The target is an actinomycete protein containing an RNA polymerase sigma factor 70 region 4 type 2 domain.

Target sequence: MDRAELTESVEFERFLATAEPRLRTALTAAYGPIDGRAAAVDALSWAWENWSRLSEMSNPIGYLFRVGQTSARRQHAKAFPLDVDLRVAADIRPWLDLDLARSLGELSEQQRLVVLLVHAFGWTVRETAEALELAPSTVQTHAERAIARLRQSLEGCDAHDR

Starting nanobody, numbered sequentially along the chain: QVKLQESGGGLVQPGGSLRLSCASSVPISSFNNMGWYRQAPGKQRELVAGIIWSELTKYADSVKGRFTISRDDAKNTVFLQMNSLTTEDTAVYYCNALVFVNGEYQSYWGQGTQVTVSS

Co-folded model of the target and the binder:
């Protein structure tokens, strides 16, 4: 392995350490634990084979999310109501209860992905916009509308005596 | 390292009020969720109030309308205003924060502050 190949291998490993958990959780939230993880593996395999091209991009995580989305759709994976939240709710108590999971399931697929990427998984509005091929203002609107619907669903019945 | 420090507990008569504070060693905007739990002797720890994704509030049924959770990002502090206290509110109150890191949630707890409601 020459010096250029060693340098690229080190750079890819550093990228992977940061990218894998973010990509895996996002695609698992979108497509479930089986299909989403398979999509993440496919996207990371593509990244390894195309590292020189990928490393020049401004948002490689967002691009890889789209690669994984394409892989999942070719396998006819359905976009999910939030399977990750239902399984994580057994392990993480208060915000992952059944009421929140039900309310998330009532959102449109795009609103649910936006609110999870931005608020639960720490993606910026810009990263999310590039990954979903939306304008940043559209991502912000989707997040705001998703939060408003979640607030009403979680608090509406219990907020009777405001 | 993240550290949470509660304060504001004490002894109060029924019908009285207390304000609990939870000071964080890091900006509270870095957490996905923050909240308050309580544990009475012989009982399991239970959620009292939470702020989810900095935007949504959730309250236990037993405290709705009497307790208010709030935050002050400039002070790195979350508050619990407790009004119309009853003896059933006697417990140790704990501050909790959650952050999503490396594909999993990390949980941080304060040491707790005693609240005693007694005549």
């Amino acid at each position: 392995m020459d010096r250029a190949e060693l340098t690229e291998s080190v750079e890819f490993e550093r990228f992977l350490a940061t990218a894998e958990p973010r990509l895996r959780t996002a695609l698992t939230a979108a497509y479930g634990p089986i299909d989403g993880r398979a999509a993440a593996v496919d996207a990371l395999s593509w990244a390894w084979e195309n590292w020189s091209r990928l490393s020049e991009m401004s948002n490689p995580i967002g691009y890889l999310f789209r690669v994984g989305q394409t892989s999942a759709r070719r396998q006819h994976a359905k976009a999910f109501p939030l399977d990750v939240d239902l399984r994580v709710a057994a392990d993480i108590r208060p915000w992952l209860d059944l009421d929140l999971a039900r309310s998330l399931g009532e959102l449109s697929e795009q609103q649910r992905l936006v609110v999870l990427l931005v608020h639960a998984f720490g993606w910026t509005v810009r990263e999310t916009a590039e990954a979903l091929e939306l304008a940043p203002s559209t991502v912000q609107t989707h997040a705001e509308r998703a939060i408003a619907r979640l607030r009403q669903s979680l608090e509406g019945c219990d907020a009777h005596d405001r | 390292q993240v550290k949470l420090q509660e304060s504001g507990g004490g002894l109060v008569q029924p019908g009285g009020s207390l304000r609990l504070s939870c000071a964080s060693s890091v900006p509270i905007s870095s957490f996905n969720n923050m909240g308050w739990y309580r544990q009475a002797p012989g009982k399991q720890r239970e959620l009292v109030a939470g702020i989810i994704w900095s935007e949504l509030t959730k309250y236990a049924d037993s405290v709705k309308g009497r307790f208010t959770i709030s935050r002050d990002d400039a002070k790195n502090t979350v508050f619990l205003q407790m009004n119309s206290l009853t003896t059933e509110d006697t417990a140790v109150y704990y501050c909790n924060a959650l952050v999503f890191v490396n594909g999993e949630y990390q949980s941080y707890w304060g040491q707790g502050t005693q609240v005693t409601v007694s005549s």

Every structure and binding outcome here is a prediction from a modelled interface, not a measurement.

## Trial 1: T57→K, F100→L

In CDR2, the binder's T57 grazes target E155, while F100 in CDR3 rests against target T25 and F121. With T57→K and F100→L, predicted binding goes up, and this becomes the working design.

K57 lies against E155 and forms a backbone hydrogen bond with it. The smaller leucine keeps F121 but releases T25, which now hydrogen-bonds to the backbone of binder G103. Either change could account for the gain.

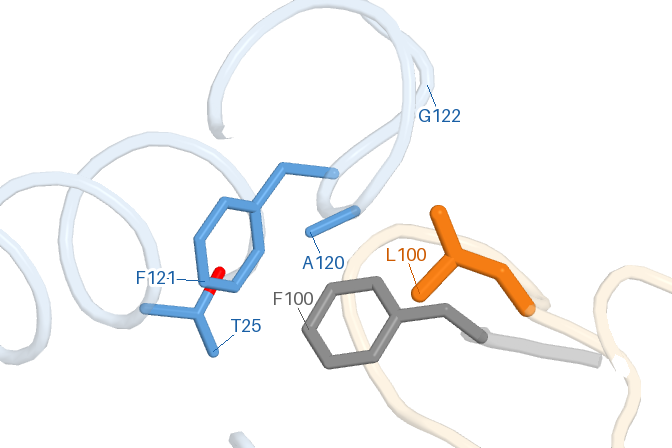
F100→L beside target T25 and F121, with the old side chain gray, the new one orange and target residues blue. Each close-up shows one of several predicted models, with close polar atoms joined by dashes; a bond that most other predictions lack is treated as absent in the text.

## Trial 2: W53→L, Y105→V

Binder W53, in CDR2, nestles among target W95, L100, V115, L116, H119 and A120. Y105, in CDR3, lies on target P94 and W95 and hydrogen-bonds to W95 and the A120 backbone. Introduce W53→L and Y105→V, and predicted binding declines steeply.

No reliable complex emerges. The smaller side chains probably cannot cover the same surface, and valine lacks tyrosine's hydroxyl. Neither change is kept.

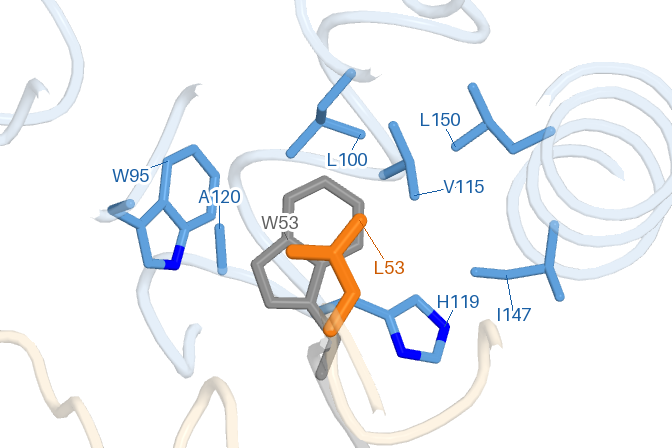
W53→L among target W95, L100, V115 and H119.

## Trial 3: L56→N, N102→K

Binder L56, in CDR2, sits against target I147, L150, R151 and L154, and N102, in CDR3, hydrogen-bonds to the backbone of target A17. Compared with the working design, the L56→N, N102→K variant is predicted to bind far worse and is dropped.

Its placement is uncertain. A polar amide plausibly suits this largely hydrophobic helix face poorly, though the lysine may also contribute.

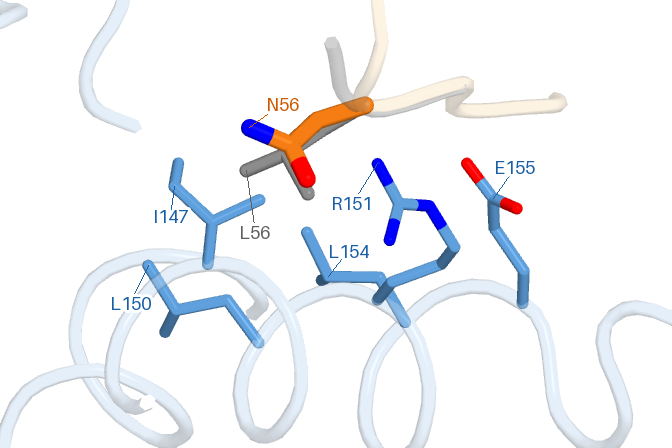
L56→N near target I147, L150 and L154, overlaid on the earlier pose.

## Trial 4: L56→R, K57→Y, K58→F

Three CDR2 neighbours change: L56 on that same helix, K57 against target E155, and K58, which forms a salt bridge with target D97. For L56→R, K57→Y and K58→F together, the prediction is much weaker binding, so the working design stands.

Again there is no trustworthy pose. Arginine would bring charge to a hydrophobic patch beside positive R151, and phenylalanine cannot pair with D97. Both are possible costs.

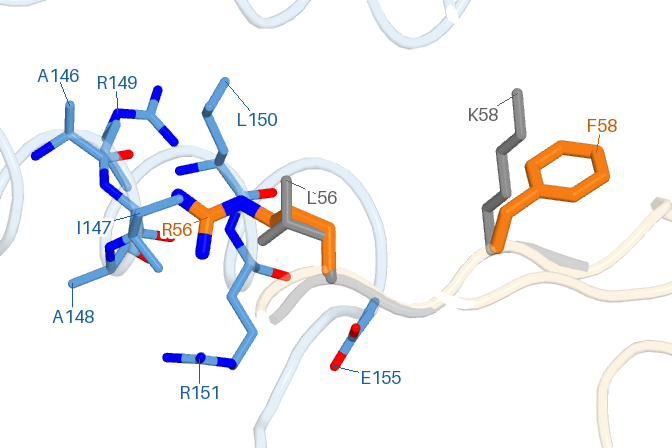
L56→R and K58→F with target I147, L150 and R151, overlaid on the earlier pose.

## Trial 5: N32→E, Y105→F

Binder N32, in CDR1, only brushes target H119, whereas Y105 supplies packing and hydrogen bonds at target P94, W95 and A120. With N32→E and Y105→F in place, the target is predicted to be engaged far less well, and both are discarded.

The binder shifts. F105 moves to target L100 and A101, and E32 skims A120 and F121. Losing the hydroxyl may unseat CDR3, and an acid probably gains little beside nonpolar residues.

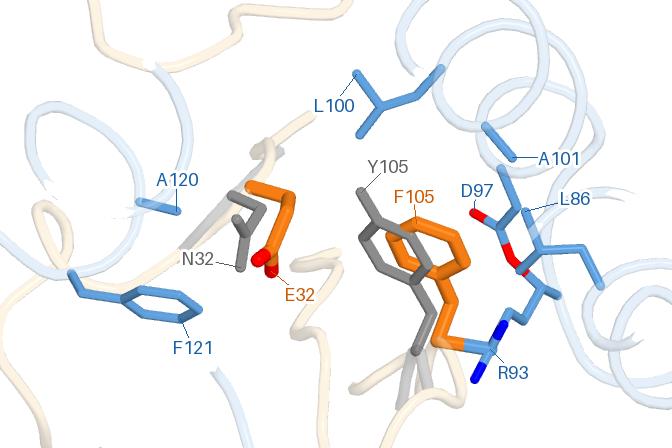
Y105→F and N32→E with target L100, A101 and F121, the old binder overlaid on the new pose.

## Trial 6: L100→I, G103→S

In CDR3, binder L100 touches target F121, and the G103 backbone hydrogen-bonds to target T25. The L100→I, G103→S variant is expected to associate less readily than the working design and is set aside.

I100 meets target A120, F121 and G122, but S103 makes only glancing contacts. The pose moves, separating binder W53 from target W95. Branching near the backbone and the loss of a flexible glycine may both reshape the loop.

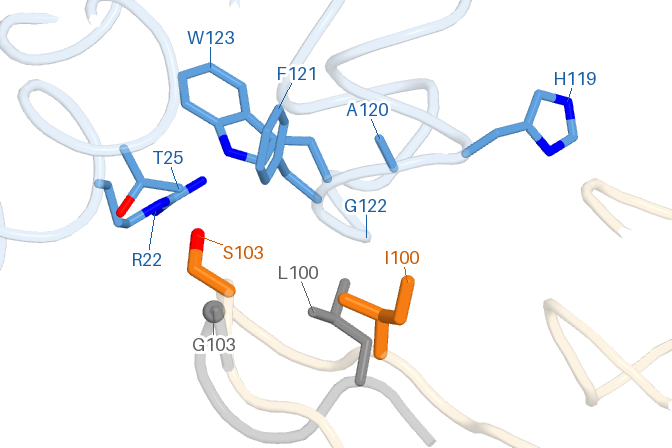
L100→I and G103→S near target T25, A120 and F121.

## Trial 7: W53→I, L100→V

Binder W53 fills the hollow around target L116, H119 and A120, and binder L100 leans on F121. With W53→I and L100→V, predicted binding drops sharply, and neither stays.

The model finds no dependable arrangement. Both side chains shrink, and the parallel with trial 2 suggests that an aliphatic residue cannot stand in for the broad tryptophan ring.

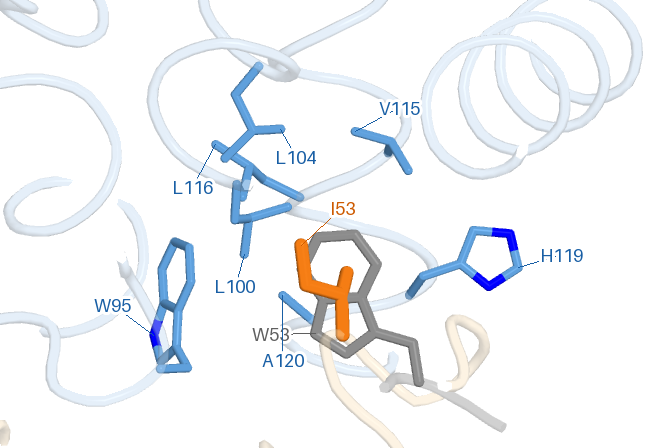
W53→I among target W95, L116, H119 and A120.

## Trial 8: Y59→F, L100→I, Y105→M

Binder Y59, in CDR2, has no lasting target contact; L100 meets target F121, and Y105 holds P94, W95 and A120. Introduce Y59→F, L100→I and Y105→M, and the result is a predicted decline in binding. The working design is unchanged.

F59 stays out of contact and I100 retains F121, but M105 settles on target I92 in a shifted pose. The missing tyrosine hydrogen bonds are a likely cost.

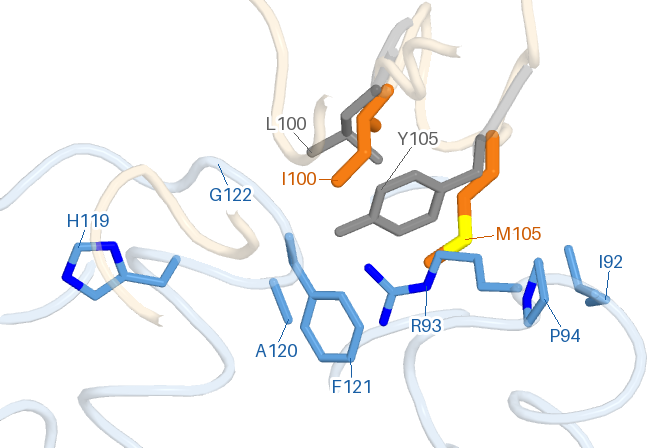
Y105→M and L100→I near target I92, P94 and F121.

## Trial 9: L100→R, Y105→F

Binder L100 and Y105 adjoin target F121 and the P94–W95 loop, respectively. Set against the working design, the L100→R, Y105→F variant is predicted to bind worse and is not kept.

R100 hydrogen-bonds to the backbone of target A120 and F121, while F105 touches I92 and F121. These gains apparently fail to offset the lost tyrosine bonds and the departure of binder W53 from target W95 and binder K57 from E155.

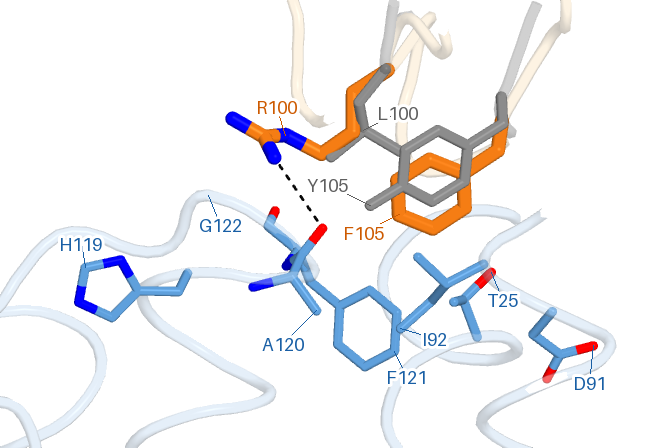
Y105→F and L100→R near target I92, A120 and F121.

## Trial 10: L100→E, N102→Y, Y105→K

In CDR3, L100 contacts target F121, N102 the A17 backbone, and Y105 the P94–W95 loop and A120. For L100→E, N102→Y and Y105→K, the prediction is far poorer binding, and all are dropped.

The binder repositions. Y102 finds target P21, but E100 hardly reaches the target and K105 has no steady partner. These charges seem poor substitutes for the lost packing.

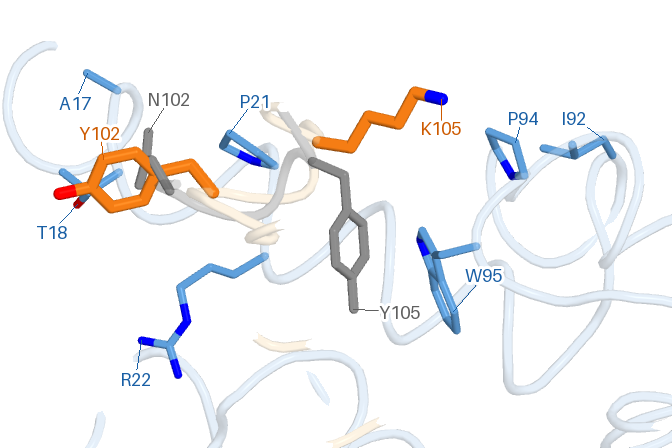
Y105→K and N102→Y near target P21, P94 and W95.

## Trial 11: E55→L, K58→N, S107→N

In CDR2, E55 and K58 form salt bridges with target R151 and D97, while S107 in CDR3 has no regular contact. With E55→L, K58→N and S107→N in place, the target is predicted to be engaged better, and all three enter the working design.

L55 lies against target H119 and I147 and makes a backbone hydrogen bond with R151. N58 hydrogen-bonds to D97, and N107 stays free. Added hydrophobic burial may outweigh the salt bridges, which often contribute little when exposed to water.

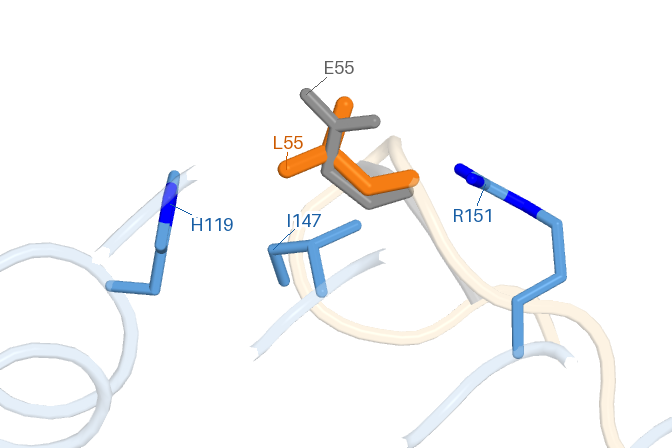
E55→L beside target H119, I147 and R151.

## Trial 12: I52→Y, K57→L

In CDR2, I52 touches target L100, and K57 contacts target E155. The I52→Y, K57→L variant is expected to associate more readily and becomes the working design.

Y52 spans target D97, L100 and L154 and hydrogen-bonds to D97, while binder N58 switches to D99. L57 only grazes L154. Tyrosine is the likelier contributor, since its ring and hydroxyl suit a site where acidic and hydrophobic surfaces meet.

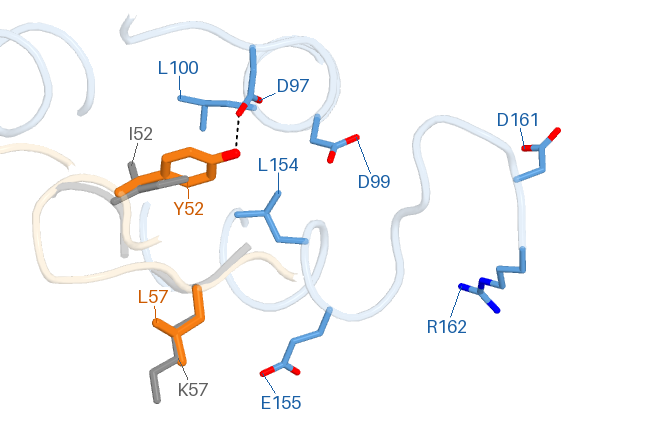
I52→Y and K57→L near target D97, L100, L154 and E155.

## Trial 13: N32→F, L98→V

Binder N32 now has no persistent contact, and L98, in CDR3, rests on target P94 and W95. With N32→F and L98→V, predicted binding rises, and both are carried forward.

F32 reaches target W95, A120 and F121, and V98 preserves the leucine's contacts. Binder N33 also gains a hydrogen bond to the W95 backbone. The new ring probably helps by linking two aromatic patches, though it is not tested alone.

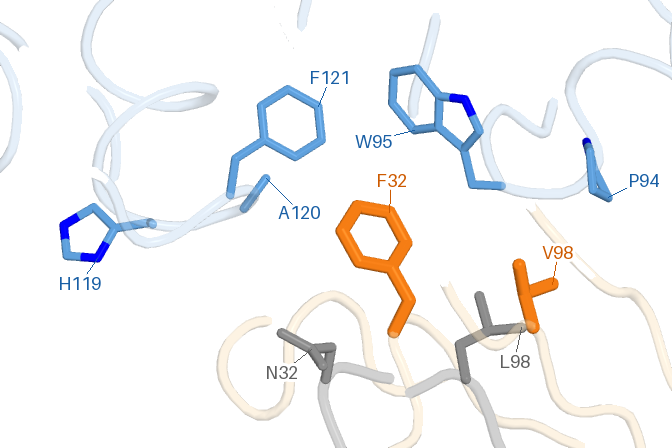
L98→V and N32→F beside target P94, W95 and F121.

## Trial 14: N58→D, L100→Y

Binder N58 hydrogen-bonds to target D99 and touches L154, and binder L100 sits against target T25 and F121. Introduce N58→D and L100→Y, and predicted binding falls a long way. The working design stands.

D58 lies close to target D97 and D99, where like charges should repel. Y100 merely brushes P21, and binder E104 loses its salt bridge to target R37, so both changes may cost something.

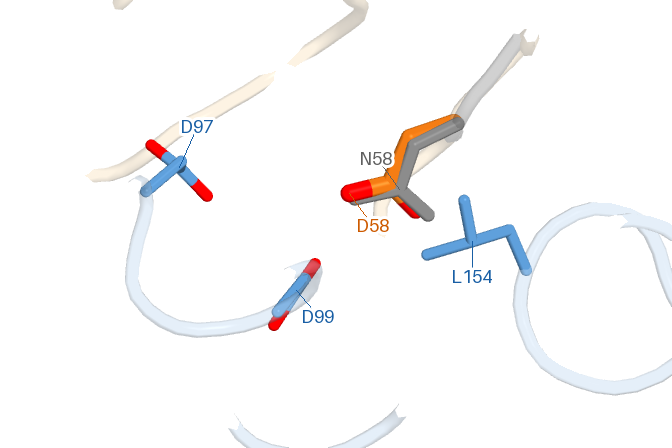
N58→D beside target D97, D99 and L154.

## Trial 15: W53→Y, E104→W

Binder W53 is surrounded by target L100, L116, H119, A120 and L150, and E104, in CDR3, pairs with target R24 and R37. Compared with the working design, the W53→Y, E104→W variant is predicted to bind much worse and is discarded.

No pose is convincing. Tyrosine is smaller and more polar than tryptophan and may fill the hollow poorly, but losing both salt bridges could matter as much.

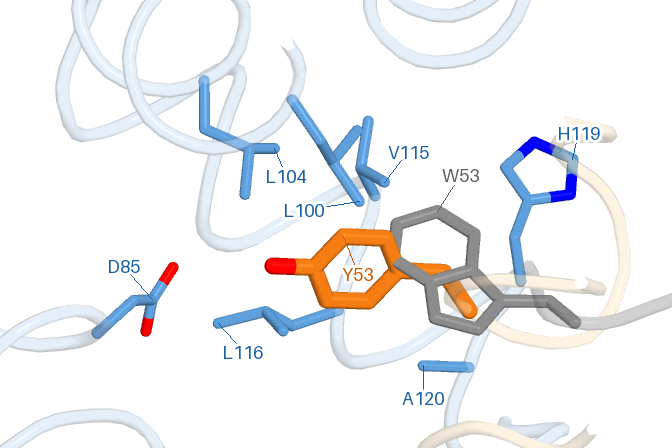
W53→Y among target L100, L116, H119 and A120.

## Trial 16: Y52→F, L56→I

Binder Y52 hydrogen-bonds to target D97 and touches L100 and L154, while L56 covers target I147, L150 and L154. For Y52→F and L56→I, the prediction is a large loss of binding, and neither is kept.

F52 retains only packing against D97, and I56 loses I147. Even these conservative changes seem to disturb a fit that depends on a hydroxyl and on side-chain shape.

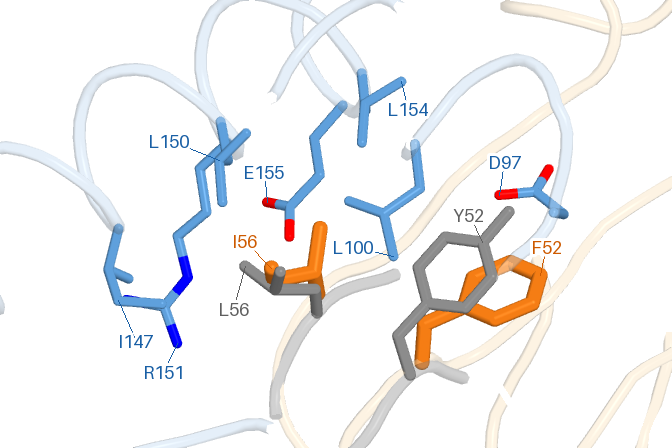
L56→I and Y52→F near target D97, I147, L150 and L154.

## Trial 17: F32→N, Y52→I

Binder F32 contacts target W95, A120 and F121, and Y52 contacts target D97, L100 and L154. With F32→N and Y52→I restoring the starting residues, the target is predicted to be engaged far less well. The working design is retained.

N32 just skims target H119, and I52 keeps only target L100. This supports the value of the two rings as a pair without separating their contributions.

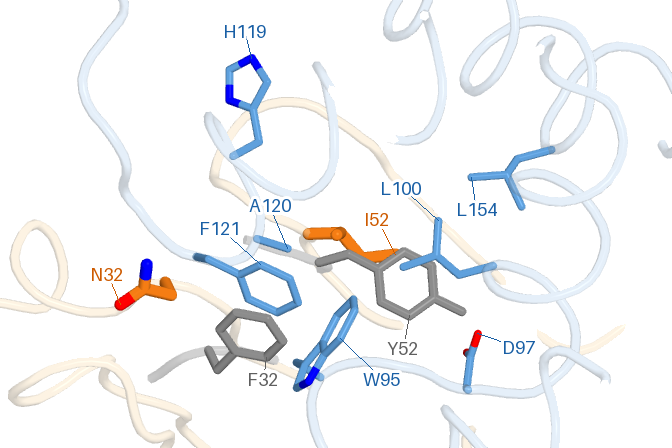
Y52→I and F32→N near target W95, D97, L100 and F121.

## What the predictions favor

The best design is that of trial 13, predicted to bind far better than the start through a confidently modelled interface.

Final sequence: QVKLQESGGGLVQPGGSLRLSCASSVPISSFFNMGWYRQAPGKQRELVAGIYWSLLLNYADSVKGRFTISRDDAKNTVFLQMNSLTTEDTAVYYCNAVVLVNGEYQNYWGQGTQVTVSS

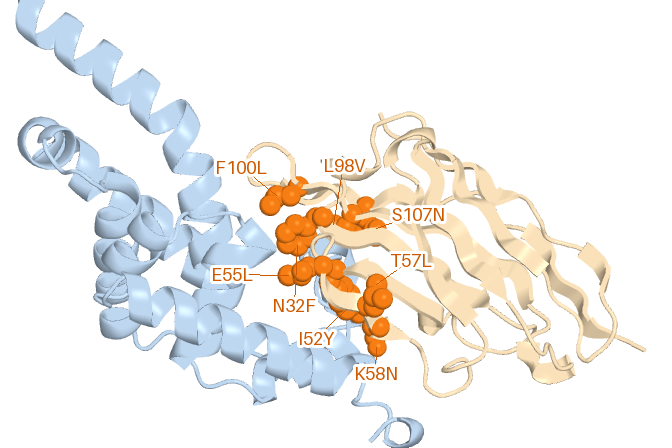
The final complex, with the target pale blue, the binder pale orange and side chains that differ from the start as orange spheres.

Because changes always come in groups, preferences at single positions remain inferences. The predictions favor a hydrophobic CDR2 core, with W53 in the hollow around target L116, H119 and A120, and leucines at 55 and 56 against the helix bearing I147. At the acidic edge, they favor tyrosine at 52 and neutral asparagine at 58, hydrogen-bonding to target D97 and D99.

They also favor phenylalanine at binder position 32, between target W95 and F121. In CDR3, V98 and Y105 cover target P94 and W95, binder L100 meets T25 and F121, and acidic E104 pairs with target R24 and R37.

The changes to avoid, on these predictions, are smaller side chains at 53, polar or reshaped ones at 56, loss of the tyrosines at 52 and 105, and negative charge facing target D97 and D99.